# Mutating a minibinder against a bacterial HMA domain-containing protein

The target was an HMA domain-containing protein from bacteria.

Target sequence: MAIKPMLFWLIHCSSMTKTYKVSGMDCASCATLIEMDLEDAGIDASCSYSKETLEIESDHDIKKVKEIVKKAGYNIA

Starting binder sequence: SMIKDEFDRYLDEARKNPKEKAEIIQKAVATVIKRVRAIGDKALAKEIKRYVVDRLKDLIPEKEVQGYKAVLDYYLP

Predicted complex (target, then binder):
Amino acid sequence: MAIKPMLFWLIHCSSMTKTYKVSGMDCASCATLIEMDLEDAGIDASCSYSKETLEIESDHDIKKVKEIVKKAGYNIA
Amino acid sequence: SMIKDEFDRYLDEARKNPKEKAEIIQKAVATVIKRVRAIGDKALAKEIKRYVVDRLKDLIPEKEVQGYKAVLDYYLP
Repeated sequence: MAIKPMLFWLIHCSSMTKTYKVSGMDCASCATLIEMDLEDAGIDASCSYSKETLEIESDHDIKKVKEIVKKAGYNIA
Repeated sequence: SMIKDEFDRYLDEARKNPKEKAEIIQKAVATVIKRVRAIGDKALAKEIKRYVVDRLKDLIPEKEVQGYKAVLDYYLP
């Protein structure tokens, strides 16, 4: 029994991609540091210096994310 | 090697897109760290760190190279 196409699409559209604004990002290598610190905590993330954003496509604990980013010296808005 | 080839492709894209250069390099370094860590080979990590730093010296100011070198040294043996 296959999932109906519309239900399948709705499940995919509800994926956990979230975008956060990161304040205080002063350097491009800082974005790499944040991205890799999150990776070490098991959180797949993409940090963009030019956009000052952090995108996370997977399930995550926002409190843990905020703590890691804050430890690196920055804040999620 | 595949890792060096992938990094070189990122740098070619950065040269073609000067407005996106910083973001492309940021992504290139993050990707290389992830690839090398997945293999878990200490000798490879040292080789790739040297290669990345040397290639960046031709593209970005020394101050920025040192930022990326610090990130590489933090995450790779």

All structures and changes in binding described here were computed, and none was confirmed by measurement.

## Helices 2 and 4 of the binder

With V71Q and Y74L installed in round 1, the binder was predicted to be inferior to the starting design, which remained the running best. On binder helix 4, V71 had rested against target S29 and T32, and Y74 against target L33. The variant could not be placed reliably, so its contacts were unknown.

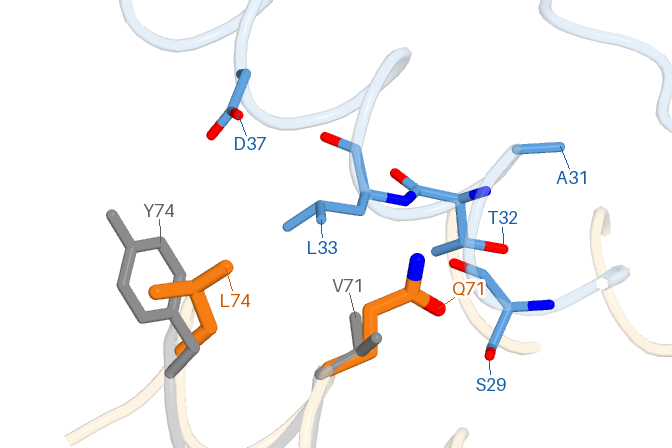
V71Q and Y74L overlaid on the earlier pose near S29, T32 and L33, with old side chains gray, new ones orange and target residues blue. These views use one predicted model apiece and draw its polar contacts as dashes; the text counts only contacts that most of the models share.

With Q26V, K34Y, R37H and Y75I in round 2, the modelled binder held the target less firmly and found no convincing orientation. Binder K34 and R37, on helix 2, had formed salt bridges with target E35 and D40. Removing positive charge opposite that acidic surface may have hurt, though four mutations blurred the blame.

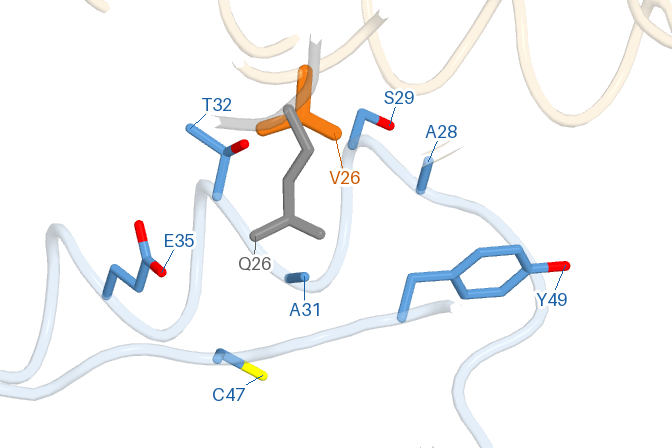
Q26V beside target A31, T32, C47 and Y49.

The round 3 variant, K34H, Y68H, V71S and Y75M, was computed as likely looser than the running best. Its placement was uncertain, but it had altered the side chains bridging to target E35 and covering target A28, S29, L33 and M36.

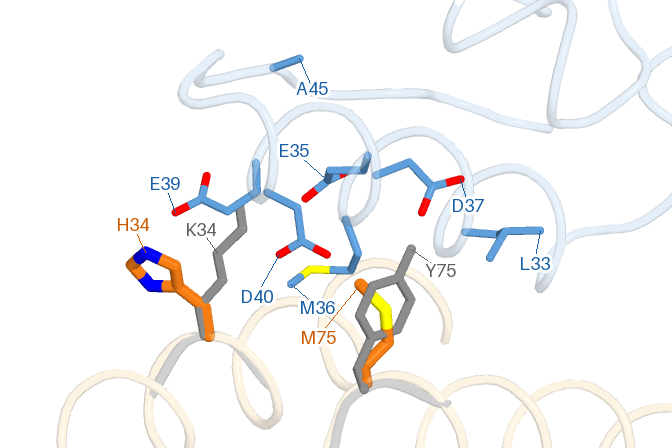
Y75M and K34H overlaid on the earlier pose near target L33, E35, M36 and D37.

In round 4, predicted binding after Q26V alone was about on par with the running best, so the mutation was not kept. The glutamine had hydrogen-bonded to the backbone of target C47 and Y49. Valine gave that up and nestled against target A28, A31 and T32, while binder E23 gained bonds to the backbone of target Y49 and S50. The exchange apparently broke even.

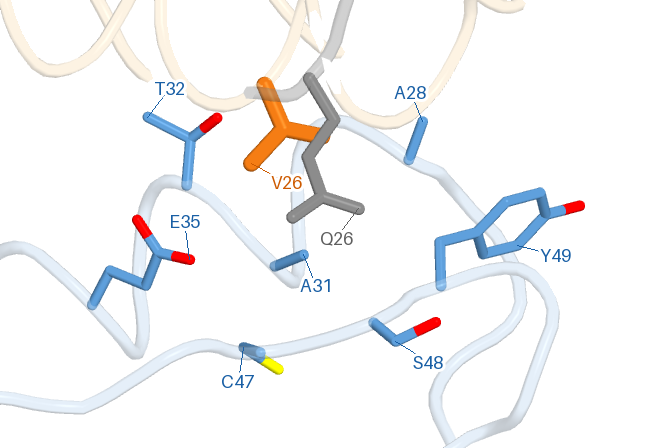
Q26V among target A28, A31, T32 and Y49.

Given Y75F in round 5, predicted binding rose, making this the running best. The ring still lay on target L33 and M36, but lost its hydrogen bonds to target D37 and the L33 backbone. I suspect the hydroxyl had not repaid the cost of shedding water beside this hydrophobic patch.

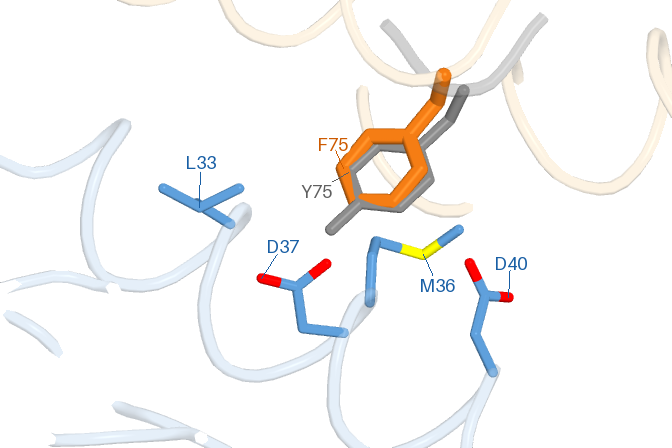
Y75F with target L33, M36, D37 and D40.

I'd call Q26K with F75M, in round 6, a heavy predicted loser. Binder Q26 had touched target A28 and bonded to the target backbone, while F75 had covered target L33 and M36. No dependable pose emerged; either a charge near the small apolar residues or the missing ring could have been responsible.

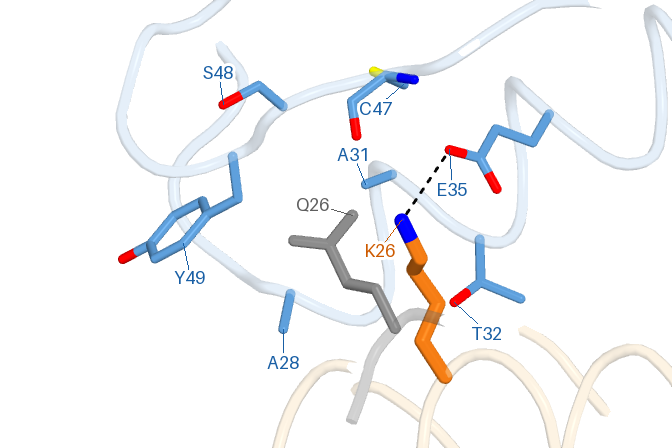
Q26K near target A28, A31, C47 and Y49.

## The target's helical face, from A28 to D40

With Y68L installed in round 7, the binder was expected to prove inferior. The tyrosine on helix 4 had lain across target A28 and S29, whereas leucine only grazed S29. Such small residues leave a shallow surface, which a broad ring probably covered better than a shorter, branched chain.

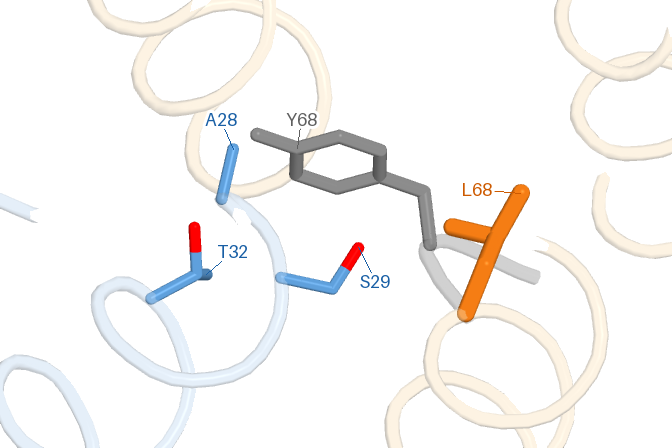
Y68L opposite target A28, S29 and T32.

With G67S, Y68S, V71W and Y74N in round 8, the binder was predicted to hold far less firmly, and its position was unresolved. The rings that had met target A28, S29 and L33 became small polar groups, while a bulky tryptophan replaced the valine beside target S29. That plausibly spoiled the fit of helix 4.

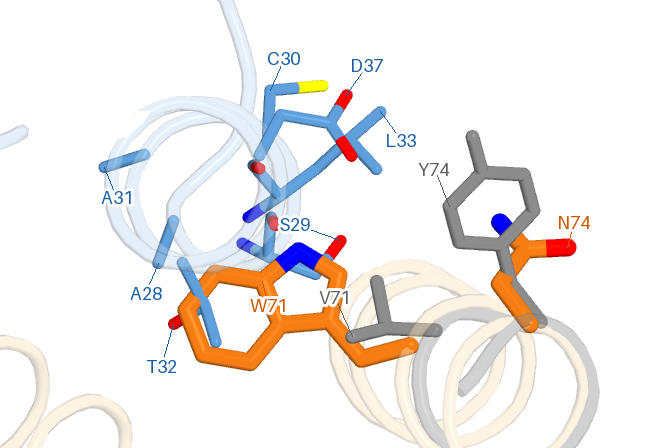
V71W and Y74N overlaid on the earlier pose near target S29, T32 and L33.

The round 9 variant, A30F with R37K, was computed as roughly level with the running best and was set aside. Binder A30 had touched target M36, and phenylalanine also reached E35 and E39. Lysine preserved the salt bridge to target D40 and leaned on M36. The added contacts brought no evident benefit.

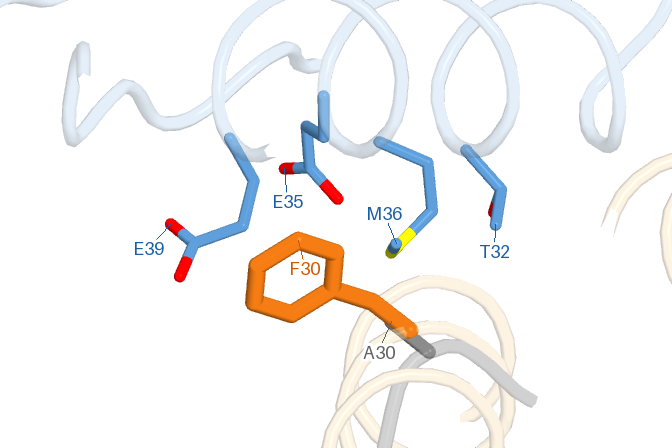
A30F beside target E35, M36 and E39.

In round 10, predicted binding after V71A and Y74F was far worse than that of the running best. The old side chains had met target S29 and L33, respectively. The variant lacked only two methyl groups and a hydroxyl, and without a trustworthy pose the size of the loss went unexplained.

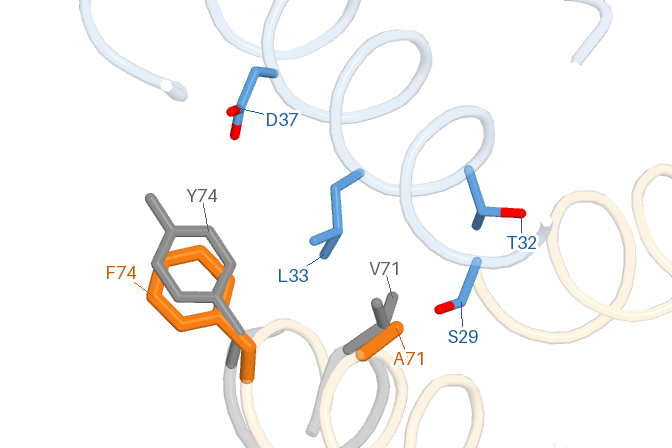
V71A and Y74F facing target S29, T32, L33 and D37.

Given V29E and Y68M in round 11, predicted binding dropped sharply, leaving no reliable arrangement. Binder V29 had only brushed target T32, but glutamate may have brought unwelcome charge toward an acidic target. Methionine also removed the ring over target A28 and S29.

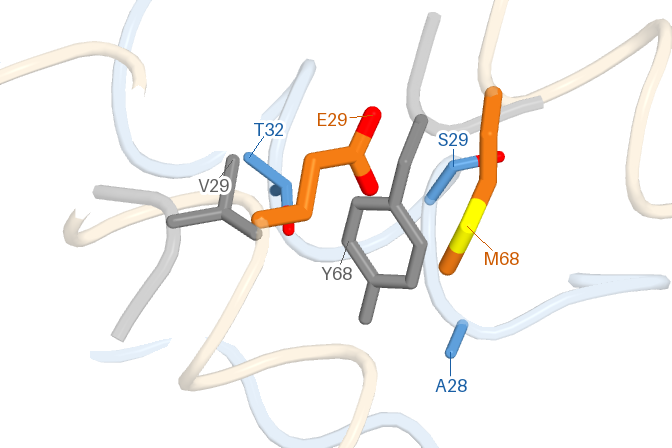
Y68M and V29E near target A28, S29 and T32.

I'd call Q26L with Y74K, in round 12, a large predicted winner, and it became the running best. Leucine traded the glutamine's bonds to target C47 and Y49 for apolar packing against A28 and A31. Lysine kept the tyrosine's contact with target L33 and added a salt bridge to D37, as suits a greasy stem with a charged tip. Either mutation, or both, could have supplied the gain.

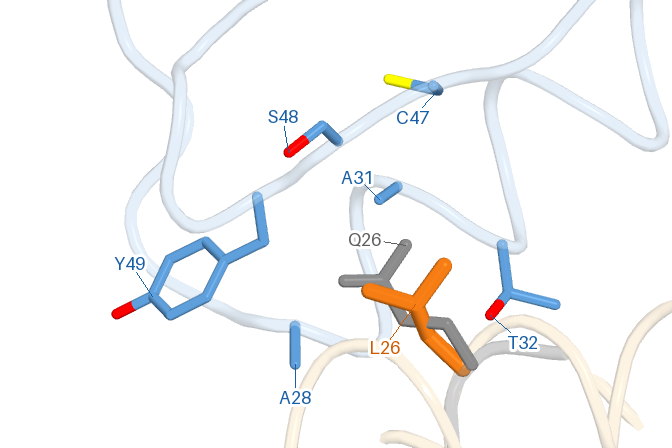
Q26L among target A28, A31, T32 and Y49.

With V29N and Y68F installed in round 13, the modelled binder proved far inferior. Asparagine barely reached target T32, where valine had by then been packing, while phenylalanine retained the contacts with target A28 and S29. These modest differences did not explain so large a fall.

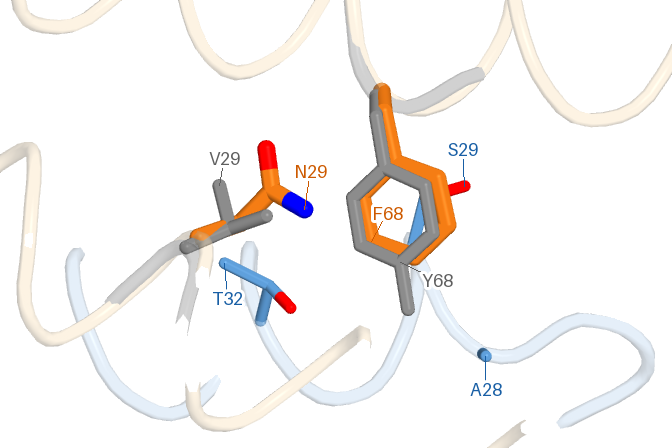
Y68F and V29N beside target A28, S29 and T32.

With K27R, A30L, V71A and F75R in round 14, the binder held far less firmly in the prediction and had no well-defined pose. Binder K27 had paired with target E35, which A30 had skimmed. Binder V71 and F75 had both covered target L33, so shrinking one and charging the other probably undermined the hydrophobic packing.

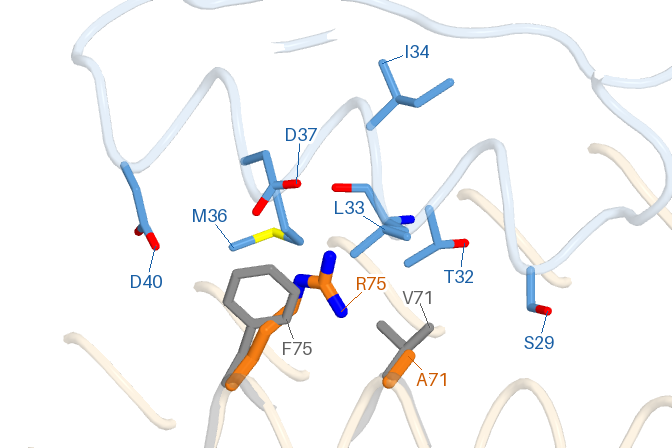
F75R and V71A overlaid on the earlier pose near target T32, L33, M36 and D37.

The round 15 variant, Y68W with F75K, was computed as likely much looser than the running best and could not be positioned with confidence. Tryptophan may have crowded target A28 and S29. Lysine, despite target D37 and D40 nearby, may have been a poor substitute for a ring on L33 and M36.

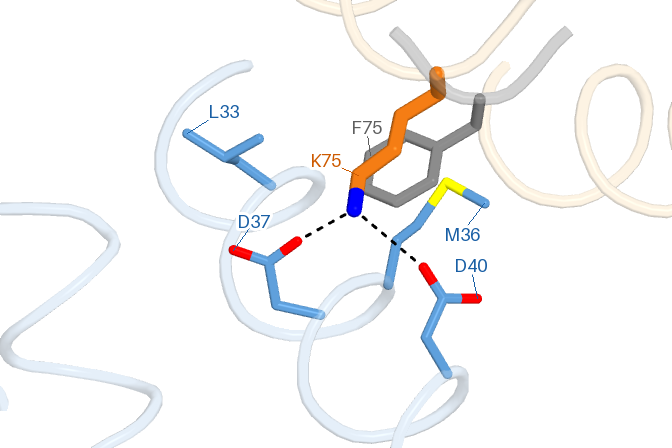
F75K opposite target L33, M36, D37 and D40.

## Binder helix 2 and the target surface around E35 and Y49

In round 16, predicted binding after E23D, V29N, A30T and R50K was better, and all four entered the running best. The shorter aspartate kept the hydrogen bonds to target S48, S50 and the Y49 and S50 backbone, and binder A22 and L26 now met target Y49. Threonine hydrogen-bonded to target E35, which alanine had hardly touched. Binder N29 only grazed target T32, and binder position 50, on helix 3, made no lasting contact before or after. No mutation was isolated, but V29N was evidently tolerable in this company.

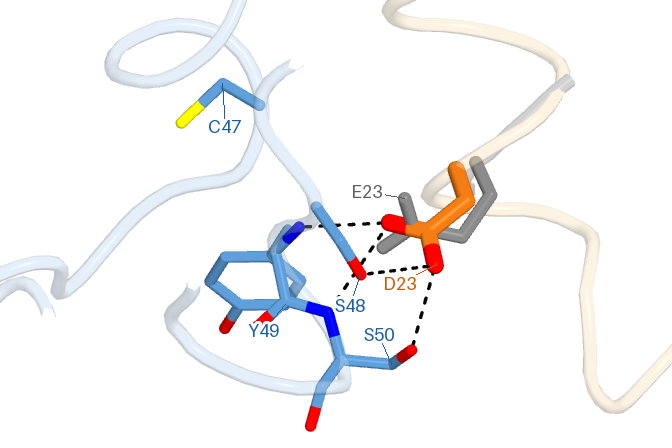
E23D beside target S48, Y49 and S50.

Given L26H, T30Y, G67L and K74W in round 17, predicted binding dropped. Histidine added hydrogen bonds to target T32, E35 and C47, tyrosine bonded to target E39 instead of E35, and leucine reached target C27. Tryptophan, however, lost the lysine's hold on target L33 and D37, and binder K34 lost its bridge to target D44. Those losses may have outweighed the additions.

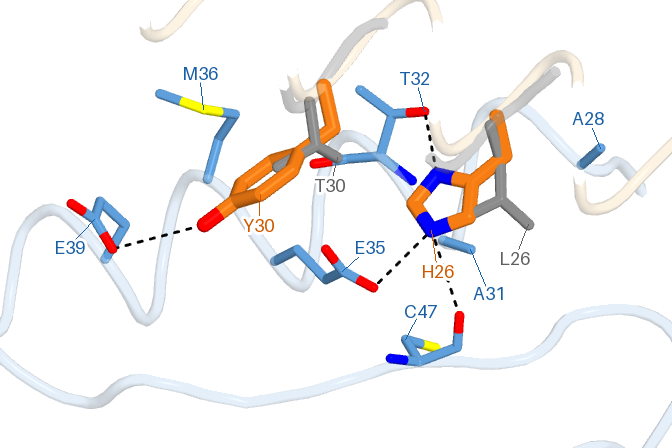
L26H and T30Y among target A31, T32, E35 and E39.

I'd call L26N with Y68F, in round 18, a predicted loser, and it was not kept. Asparagine added hydrogen bonds to target T32 and the A28 backbone but lost the leucine's packing on A28 and Y49. Phenylalanine again covered target A28 and S29. Both variants carrying Y68F fared worse, hinting that the hydroxyl mattered, though neither tested it alone.

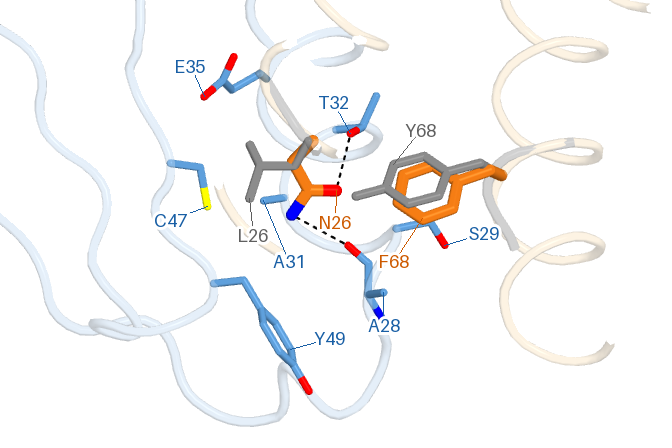
L26N and Y68F near target A28, S29, T32 and Y49.

## The whole interface

The best design overall came from round 16 and was predicted to bind far better than the start. It carried E23D, Q26L, V29N, A30T, R50K, Y74K and Y75F.

Final binder sequence: SMIKDEFDRYLDEARKNPKEKADIILKANTTVIKRVRAIGDKALAKEIKKYVVDRLKDLIPEKEVQGYKAVLDKFLP

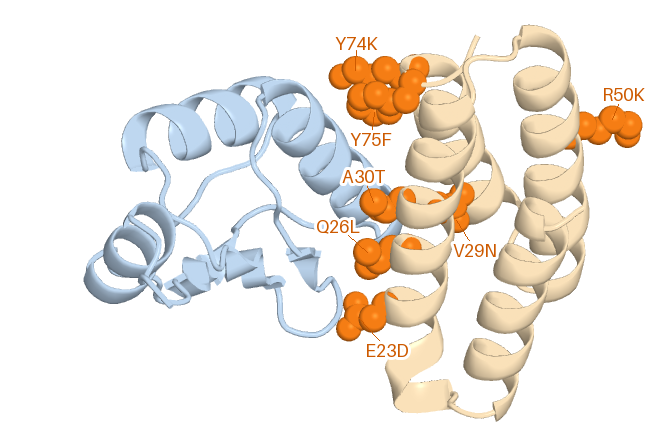
The final complex, with the target pale blue, the binder pale orange and side chains that differ from the start as orange spheres.

The predictions favored a largely apolar centre against the target's helical face. That meant binder F75 on target L33 and M36, binder I33 on M36, and binder L26 on target A28, A31 and Y49. Only Y75F was shown to help by itself. They also favored keeping binder Y68 over target A28 and S29, and the compact V71 against target S29, T32 and L33. Every variant altering either fared worse, although V71 was never changed alone.

Around that centre, the predictions favored complementary polar groups: positive side chains at binder 34, 37 and 74 for target E39, D44, D40 and D37, a carboxylate at binder 23 for target S48 to S50, and a small hydroxyl side chain at binder 30 for target E35. They disfavored combinations that removed the ring at binder 75 or stripped those positive charges, and extra contacts alone were no guarantee of better predicted binding.